# Substitutions in a nanobody against a GrpB family protein

The target, a GrpB family protein from Bacillaceae: MARKVEVTEYQPDWKAFCQSEVHRLSLVLDQEQVHFHHIGSTAVPGLAAKPIIDLLAEVPDLSWIDRRSPLIESKLGYIARGENGIAGRRYFFYETGDGTRLFHLHAYPVNHPEIERHLAFRDYLIAHPNTARSYGTLKKKLADKHPDDIDSYISGKDEFVKEAERAALKWKKGCP

The starting nanobody, numbered sequentially along its chain: EVQLVESGGGLVQAGGSLRLSCVASGIILKNHDMAWYRQPPGNERDWVATIIDEKTKEADSVKGRFTVSRDNAKNTLYLQMNSLEPEDTATYYCWDHKHFIWGQGTLVTVSS

Computed backbone of the complex, before any changes:
């Protein structure tokens, strides 16, 4: 069955769900060695998004997270997918009992460049509401156009995302 | 069909106590990660407490005053609320992580 593309208006509950999920993860991961961030579109107030909450975990190194991957799977119900296209990442996803994708977990060792890119992108969109609104409009249009074609949805937003990431990193370098 | 039904809300004076209950049907509650959330009037829903197996965690704003627990024989989740403050006024919701569902909520009003 083809993956459906569903984009919703911003839901304030996403913040509360992320907070609760950080707590769940912290019950099986050492809190003093992991730092969590809410990232992606659901971390940006007012931004329409697929209702999938992205979490970034800063971990000491990849072997640390690999040793704990079985607990993340067996205790918390995540499915591990290794790098899943980004070198130096460990990627996990969680689906509810009915198969609805709810959480993505991205684990990176400290100082990995993807950490800055994710955070800058989030912070940039928070600081630039009109840009976030334009992105949300684009996503809704793409979801309407490609309701059963996730690849076309992803491809259709790629240029916007690349430009926004470049602008976000430049903007962050200019911050005091 | 999975259902969560909260009860035990009401009007209470500051400093008082209430115990909220959440009766589950259609699931075996002990096999699920469960939580309490609350929504103050005119505000966003906030996380209050989580229970996974026997481990619990409470939000800093209620730590030491609220305790989450469950009675697996009764398939019921509890929230014991002590030393209530006017800021605790909210509709309280029981939540099942596995099915991503809420109950209907129960209103707690704390008067000064």
């Amino acid at each position: 069955m083809a993956r459906k593309v569903e984009v919703t208006e911003y839901q304030p509950d996403w913040k509360a769900f992320c907070q609760s999920e950080v707590h769940r993860l912290s019950l099986v991961l050492d809190q003093e060695q992991v730092h969590f961030h809410h990232i992606g579109s659901t971390a940006v107030p007012g931004l329409a998004a697929k209702p999938i909450i992205d979490l970034l975990a800063e971990v000491p190194d990849l072997s640390w997270i690999d040793r704990r991957s079985p607990l993340i799977e067996s205790k918390l119900g995540y499915i591990a997918r290794g790098e899943n296209g980004i070198a130096g990442r460990r990627y996990f996803f969680y689906e509810t009992g009915d198969g609805t994708r709810l959480f993505h977990l991205h684990a990176y060792p400290v100082n990995h460049p993807e950490i800055e890119r994710h955070l800058a992108f989030r912070d940039y969109l928070i600081a630039h509401p009109n840009t976030a609104r334009s992105y949300g409009t684009l996503k809704k249009k793409l979801a309407d156009k490609h309701p059963d074609d996730i690849d076309s949805y992803i491809s259709g937003k790629d240029e916007f995302v690349k430009e926004a990431e470049r602008a976000a990193l430049k903007w962050k370098k200019g911050c005091p | 069909e999975v259902q969560l039904v909260e009860s035990g809300g009401g009007l209470v004076q500051a400093g008082g106590s209430l115990r909220l209950s959440c009766v589950a049907s259609g699931i075996i509650l002990k096999n699920h990660d469960m939580a309490w959330y609350r929504q103050p009037p005119g505000n966003e829903r906030d996380w209050v407490a989580t229970i996974i197996d026997e481990k619990t965690k409470e939000a800093d704003s209620v730590k030491g005053r609220f305790t989450v627990s469950r009675d697996n024989a009764k398939n019921t989740l509890y929230l014991q609320m002590n030393s209530l403050e006017p800021e605790d006024t909210a509709t309280y919701y029981c939540w099942d992580h596995k099915h991503f569902i809420w109950g209907q909520g129960t209103l707690v009003t704390v008067s000064s």

Every structure and binding outcome here was computed, and none was measured.

## His97 to Tyr

The binder's His97, in CDR3, hydrogen-bonded to target Glu21, Arg24 and Tyr94. Our model estimated that replacing it with Tyr diminished binding greatly, so the starting design remained the baseline.

Tyr97 bonded to target Ser20 and, through its backbone, to Tyr94, but lost the bonds to Glu21 and Arg24. The larger ring may have fitted that polar network poorly.

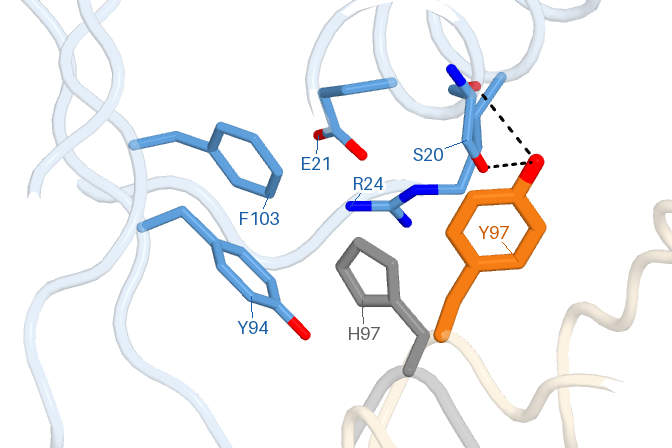
His97 to Tyr near Ser20, Glu21, Arg24 and Tyr94, with the old side chain gray, the new one orange and target residues blue. Only one of the repeated predictions is pictured each time, with dashes for its possible hydrogen bonds; a bond that most other predictions lack is treated as absent in the text.

## His32 to Asn, Ile52 to Lys, Glu54 to Gly and Thr56 to Pro

Of these binder residues, only Ile52 in CDR2 made steady contact, resting against target Arg24 and Leu27. Predicted binding fell far below the baseline.

No reliable complex emerged. Lys beside Arg24 could be repelled, and Gly and Pro could reshape CDR2, but these effects were not separated.

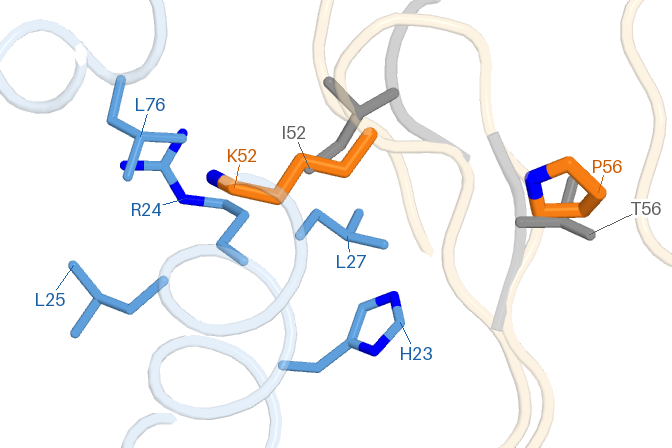
Ile52 to Lys and Thr56 to Pro, overlaid on the earlier pose near target Arg24 and Leu27.

## Phe100 to Met

The binder's Phe100, in CDR3, lay against target Phe17 and Leu102. With Met there, predicted binding worsened.

Met reached the same partners, so the contacts alone did not explain the loss. A flexible chain may cover this hydrophobic patch less well than a flat ring.

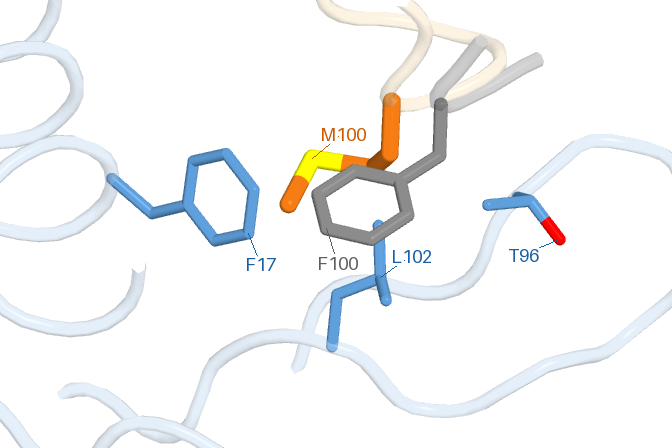
Phe100 to Met beside target Phe17 and Leu102.

## Asn31 to Asp, Glu54 to Thr, Lys57 to Asp and His97 to Tyr

The binder's Asn31 and Glu54 had no steady partners, Lys57 leaned on target His23, and His97 held its polar network. The computed effect on target engagement was an improvement, and this variant became the baseline.

Asp57 hydrogen-bonded to His23 and touched Leu27, Tyr97 again bonded to Ser20, and Asp31 and Thr54 made no lasting contact. Since Tyr97 alone had been unfavorable, the other substitutions apparently compensated, perhaps through the new His23 bond.

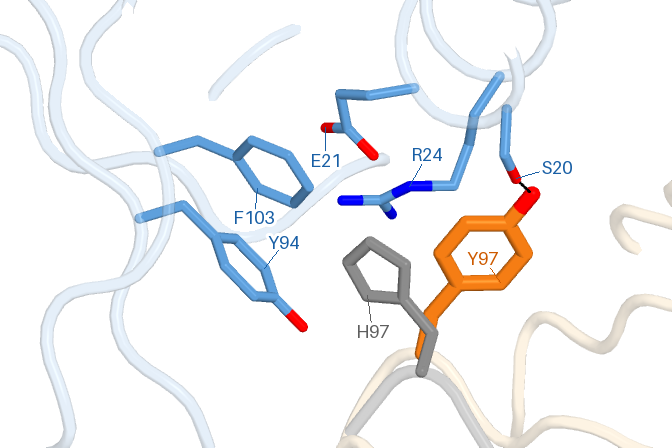
His97 to Tyr among target Ser20, Glu21, Arg24 and Tyr94.

## Lys55 to Ser, Asp57 to Phe, Trp95 to Tyr and Tyr97 to Ser

The binder's Lys55 grazed target Leu27, Asp57 bonded to His23, Trp95 covered Phe17, and Tyr97 bonded to Ser20. All told, the variant was predicted to bind far more weakly.

Its placement was uncertain. Phe cannot keep the His23 bond, and smaller residues at 95 and 97 offer less surface, so several losses may have combined.

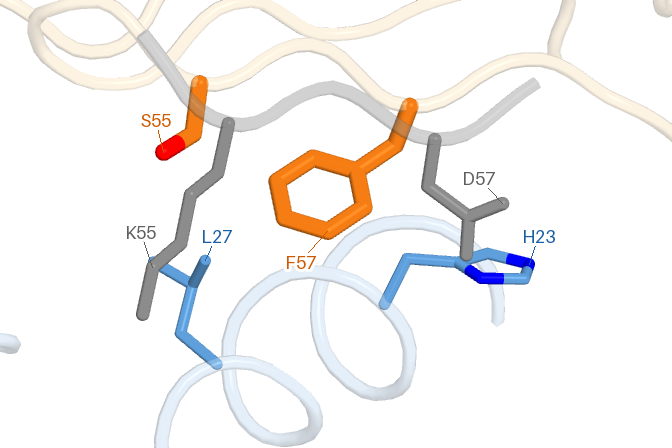
Asp57 to Phe and Lys55 to Ser near target His23 and Leu27.

## Thr56 to Ile and Tyr97 to Phe

The binder's Thr56 only brushed target Leu27, while Tyr97 bonded to Ser20 and lay against Arg24. In this variant, predicted recognition of the target was much poorer.

The model found no dependable pose. Phe lacks the hydroxyl that can bond to Ser20, a plausible cost, although Ile56 may also have contributed.

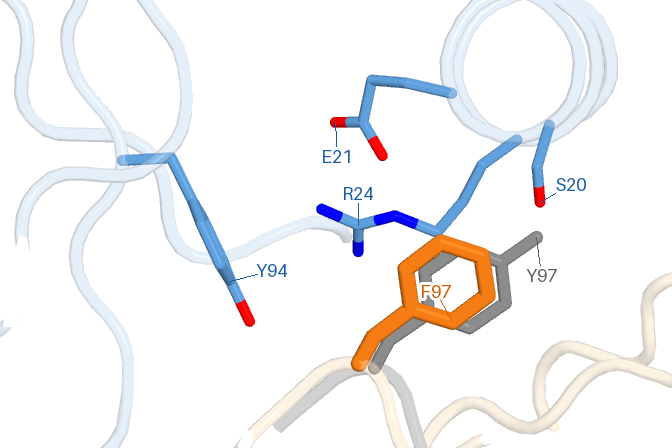
Tyr97 to Phe near target Ser20 and Arg24.

## Asp57 to Ser

The binder's Asp57 hydrogen-bonded to target His23 and pressed against both His23 and Leu27. Our model estimated that Ser boosted binding, and it was carried into the baseline.

Ser57 kept the bond and the Leu27 contact while packing less against His23. A small, neutral hydroxyl may supply that bond without the cost of partly burying a charge.

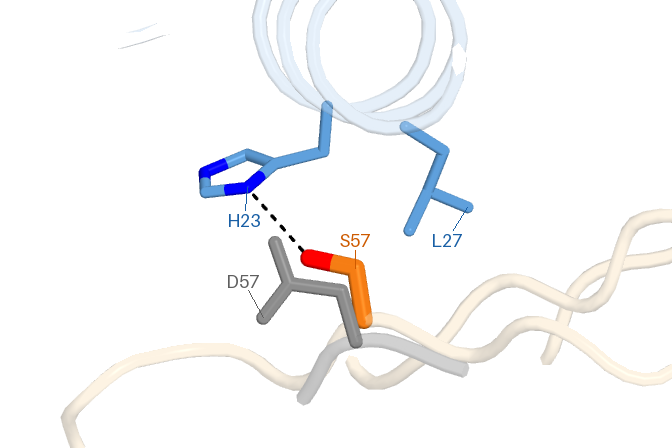
Asp57 to Ser beside target His23 and Leu27.

## Lys55 to Ile

The binder's Lys55, in CDR2, rested on target Leu27. The predicted result for Ile was a large loss relative to the baseline.

No convincing pose remained to explain why. Although Ile might seem a natural partner for leucine, its branching may have strained the CDR2 turn.

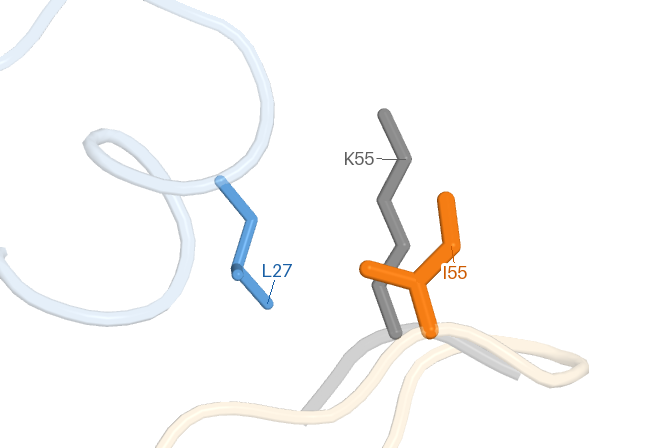
Lys55 to Ile beside target Leu27.

## Phe100 to His

The binder's Phe100 still sat against target Phe17 and Leu102. With His in its place, predicted binding held about level, and the baseline kept Phe.

His100 touched both partners. Set beside the Met result, this suggested that a flat ring mattered more here than hydrophobicity alone.

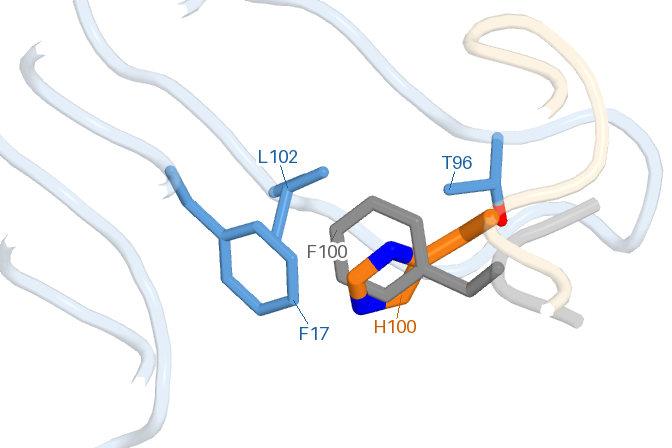
Phe100 to His beside target Phe17 and Leu102.

## Thr50 to Phe

The binder's Thr50, in CDR2, lay against target Arg24. The computed effect of Phe on target engagement was a steep reduction.

The variant could not be placed with confidence. A bulky ring probably had too little room against the target helix.

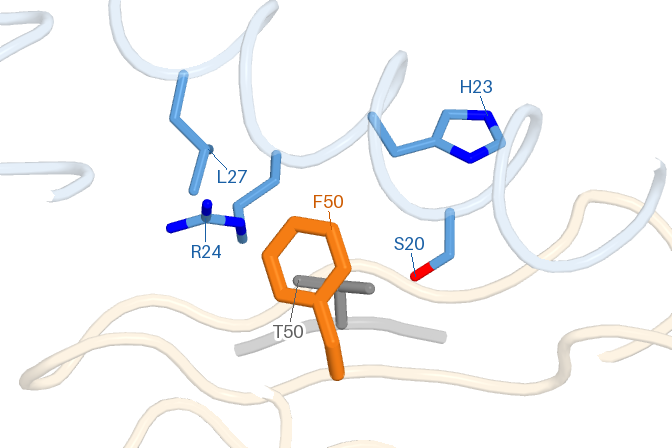
Thr50 to Phe near target Ser20, His23, Arg24 and Leu27.

## Asp33 to Trp and Ile52 to Arg

The binder's Asp33, in CDR1, formed a salt bridge with target Arg24, and Ile52 contacted Arg24 and Leu27. Overall, the variant was expected to bind far more weakly.

No trustworthy complex formed in the model. Removing a polar partner of Arg24 while adding bulk and positive charge nearby was a likely cause.

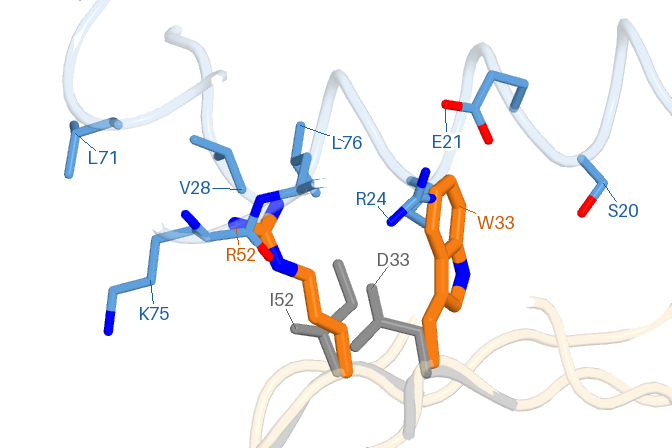
Asp33 to Trp and Ile52 to Arg, overlaid on the earlier pose around target Arg24.

## Tyr97 to Ser and Phe100 to Val

In CDR3, Tyr97 engaged target Ser20, Arg24 and Tyr94, and Phe100 spanned Phe17 and Leu102. Modelled recognition of the target was much poorer in this variant.

Ser97 retained only its backbone bond to Tyr94, and Val100 touched only Phe17. Both side chains seemed too short to reach the other partners.

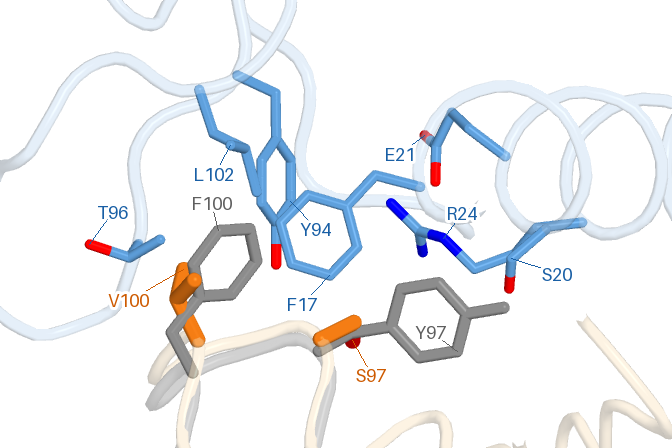
Tyr97 to Ser and Phe100 to Val near target Phe17, Ser20, Arg24 and Leu102.

## Asp33 to Glu, Ile52 to Tyr, Thr56 to Ala and Tyr97 to Phe

The binder's Asp33, Ile52 and Tyr97 surrounded target Arg24, Tyr97 also bonded to Ser20, and Thr56 skimmed Leu27. Our model estimated that these substitutions diminished binding sharply.

The pose was unresolved. Larger residues at 33 and 52 may have crowded Arg24, while Phe97 again lacked the hydroxyl.

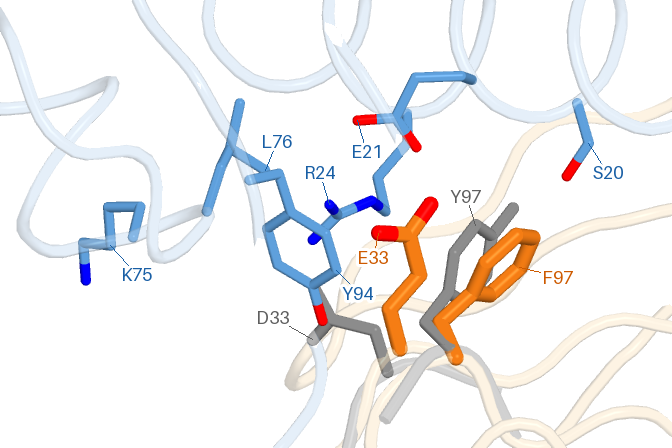
Tyr97 to Phe and Asp33 to Glu, overlaid on the earlier pose near target Ser20 and Arg24.

## Ser57 to Asp and Tyr97 to Phe

The binder's Ser57 bonded to target His23, and Tyr97 to Ser20. The predicted result was a large loss against the baseline.

Asp57 kept its His23 bond, whereas Phe97 touched Ser20 without bonding to it. In the framework, Tyr37 traded packing on target Phe17 for a bond to the Ala16 backbone, and Arg45 stopped packing against Asp13. Undoing the favorable Ser57 and removing the hydroxyl probably both counted.

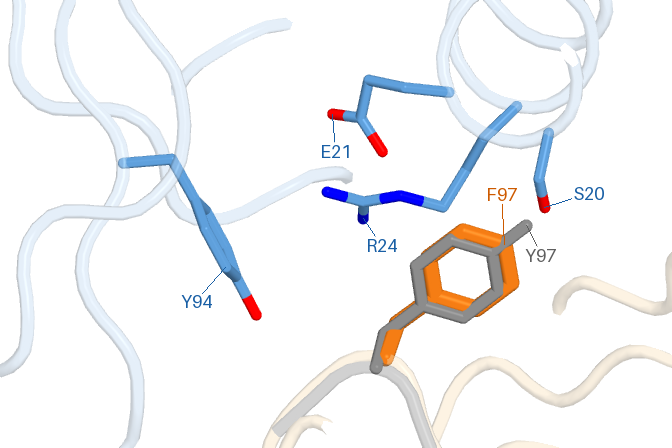
Tyr97 to Phe among target Ser20, Glu21, Arg24 and Tyr94.

## Phe100 to Tyr

The binder's Phe100 occupied the patch formed by target Phe17 and Leu102. With Tyr there, predicted binding worsened greatly.

Tyr100 kept both contacts and reached target Phe103, while framework Tyr37 gained a bond to the Ala16 backbone and Arg45 lost its packing on Asp13. The added hydroxyl may have been buried without a partner, or may have nudged the binder aside.

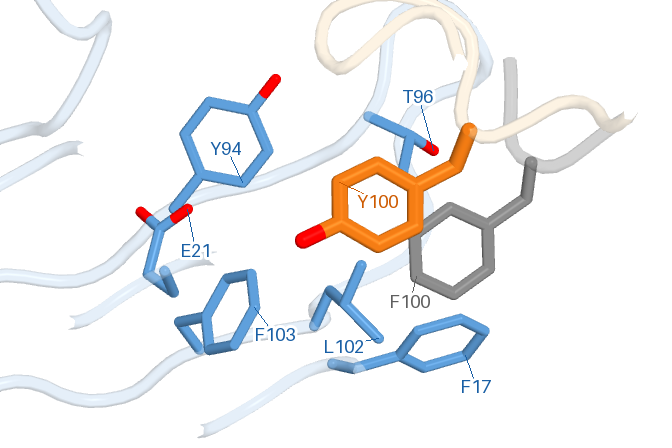
Phe100 to Tyr near target Phe17, Leu102 and Phe103.

## Ile52 to Val, Asp53 to Gly, Ser57 to Asp and His99 to Lys

The binder's Ile52 touched target Arg24 and Leu27, Asp53 grazed Lys75, Ser57 bonded to His23, and His99 had no steady partner. Computed target engagement was comparable to the baseline, which was retained.

Val52 kept both contacts and Asp57 kept the bond, while Gly53 and Lys99 made no lasting contact. A smaller aliphatic residue seemed tolerable at 52, though gains and losses may have cancelled.

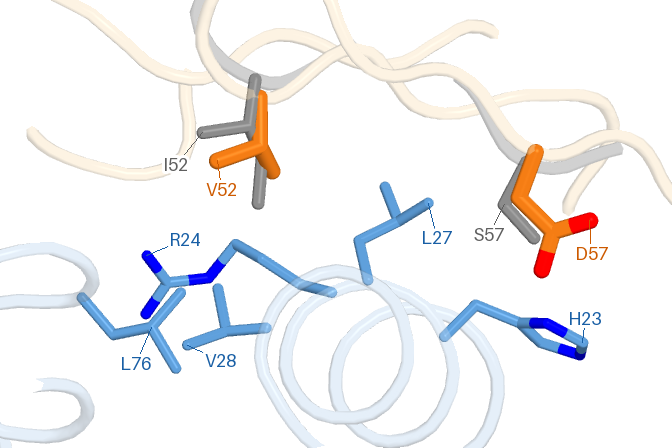
Ile52 to Val and Ser57 to Asp near target His23, Arg24 and Leu27.

## Asp33 to Asn and Asp53 to Glu

The binder's Asp33 was salt-bridged to target Arg24, and Asp53 hardly reached Lys75. Taken together, the substitutions were predicted to strengthen binding, and both entered the baseline.

Asn33 held Arg24 through a hydrogen bond, while Glu53 packed against Lys75 and formed a salt bridge with it. Glutamate's extra reach was a plausible source of the gain, but neither substitution was tested alone.

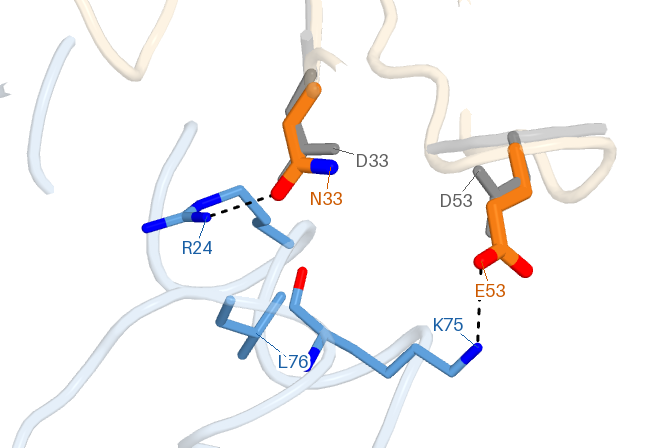
Asp33 to Asn and Asp53 to Glu beside target Arg24 and Lys75.

## The resulting design

The best design overall carried Asp31, Asn33, Glu53, Thr54, Ser57 and Tyr97. Its interface was modelled with confidence, and its predicted binding far exceeded that of the starting nanobody.

Its sequence: EVQLVESGGGLVQAGGSLRLSCVASGIILKDHNMAWYRQPPGNERDWVATIIETKTSEADSVKGRFTVSRDNAKNTLYLQMNSLEPEDTATYYCWDYKHFIWGQGTLVTVSS

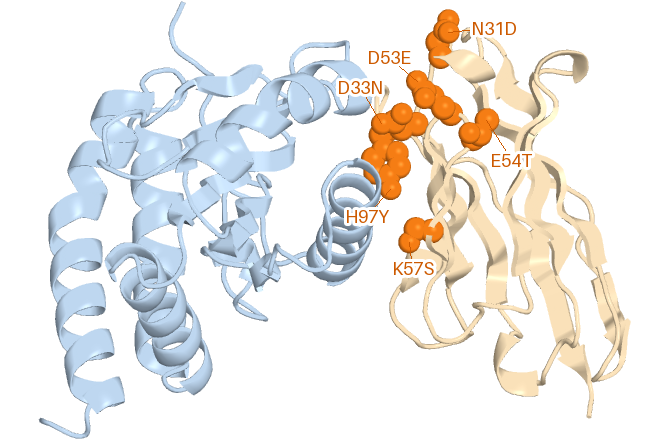
The final complex, with the target pale blue, the binder pale orange and side chains that differ from the start as orange spheres.

## What this target wants from a binder

The predictions favored a binder lying along the target helix that carries Phe17, Ser20, His23, Arg24 and Leu27. Binder Trp95, Phe100 and Trp102 gathered around Phe17, with Phe or His suiting position 100 better than Met or Tyr. Framework Tyr37 and Trp47, never varied, also lined the helix, while Glu44 and Arg45 paired with target Lys15 and Asp13.

Around target Arg24, the predictions favored compact binder residues: Asn or Asp at 33, Thr at 50, and Ile or possibly Val at 52. They also favored Ser57 for bonding to His23 and, tentatively, Glu53 for reaching Lys75. Tyr97 bonded to Ser20 but succeeded only alongside other substitutions, and every variant with Phe or Ser there fared poorly.

The changes to avoid, as far as these predictions went, were added bulk or positive charge beside Arg24, Ile at binder position 55, and shortened aromatic side chains in CDR3.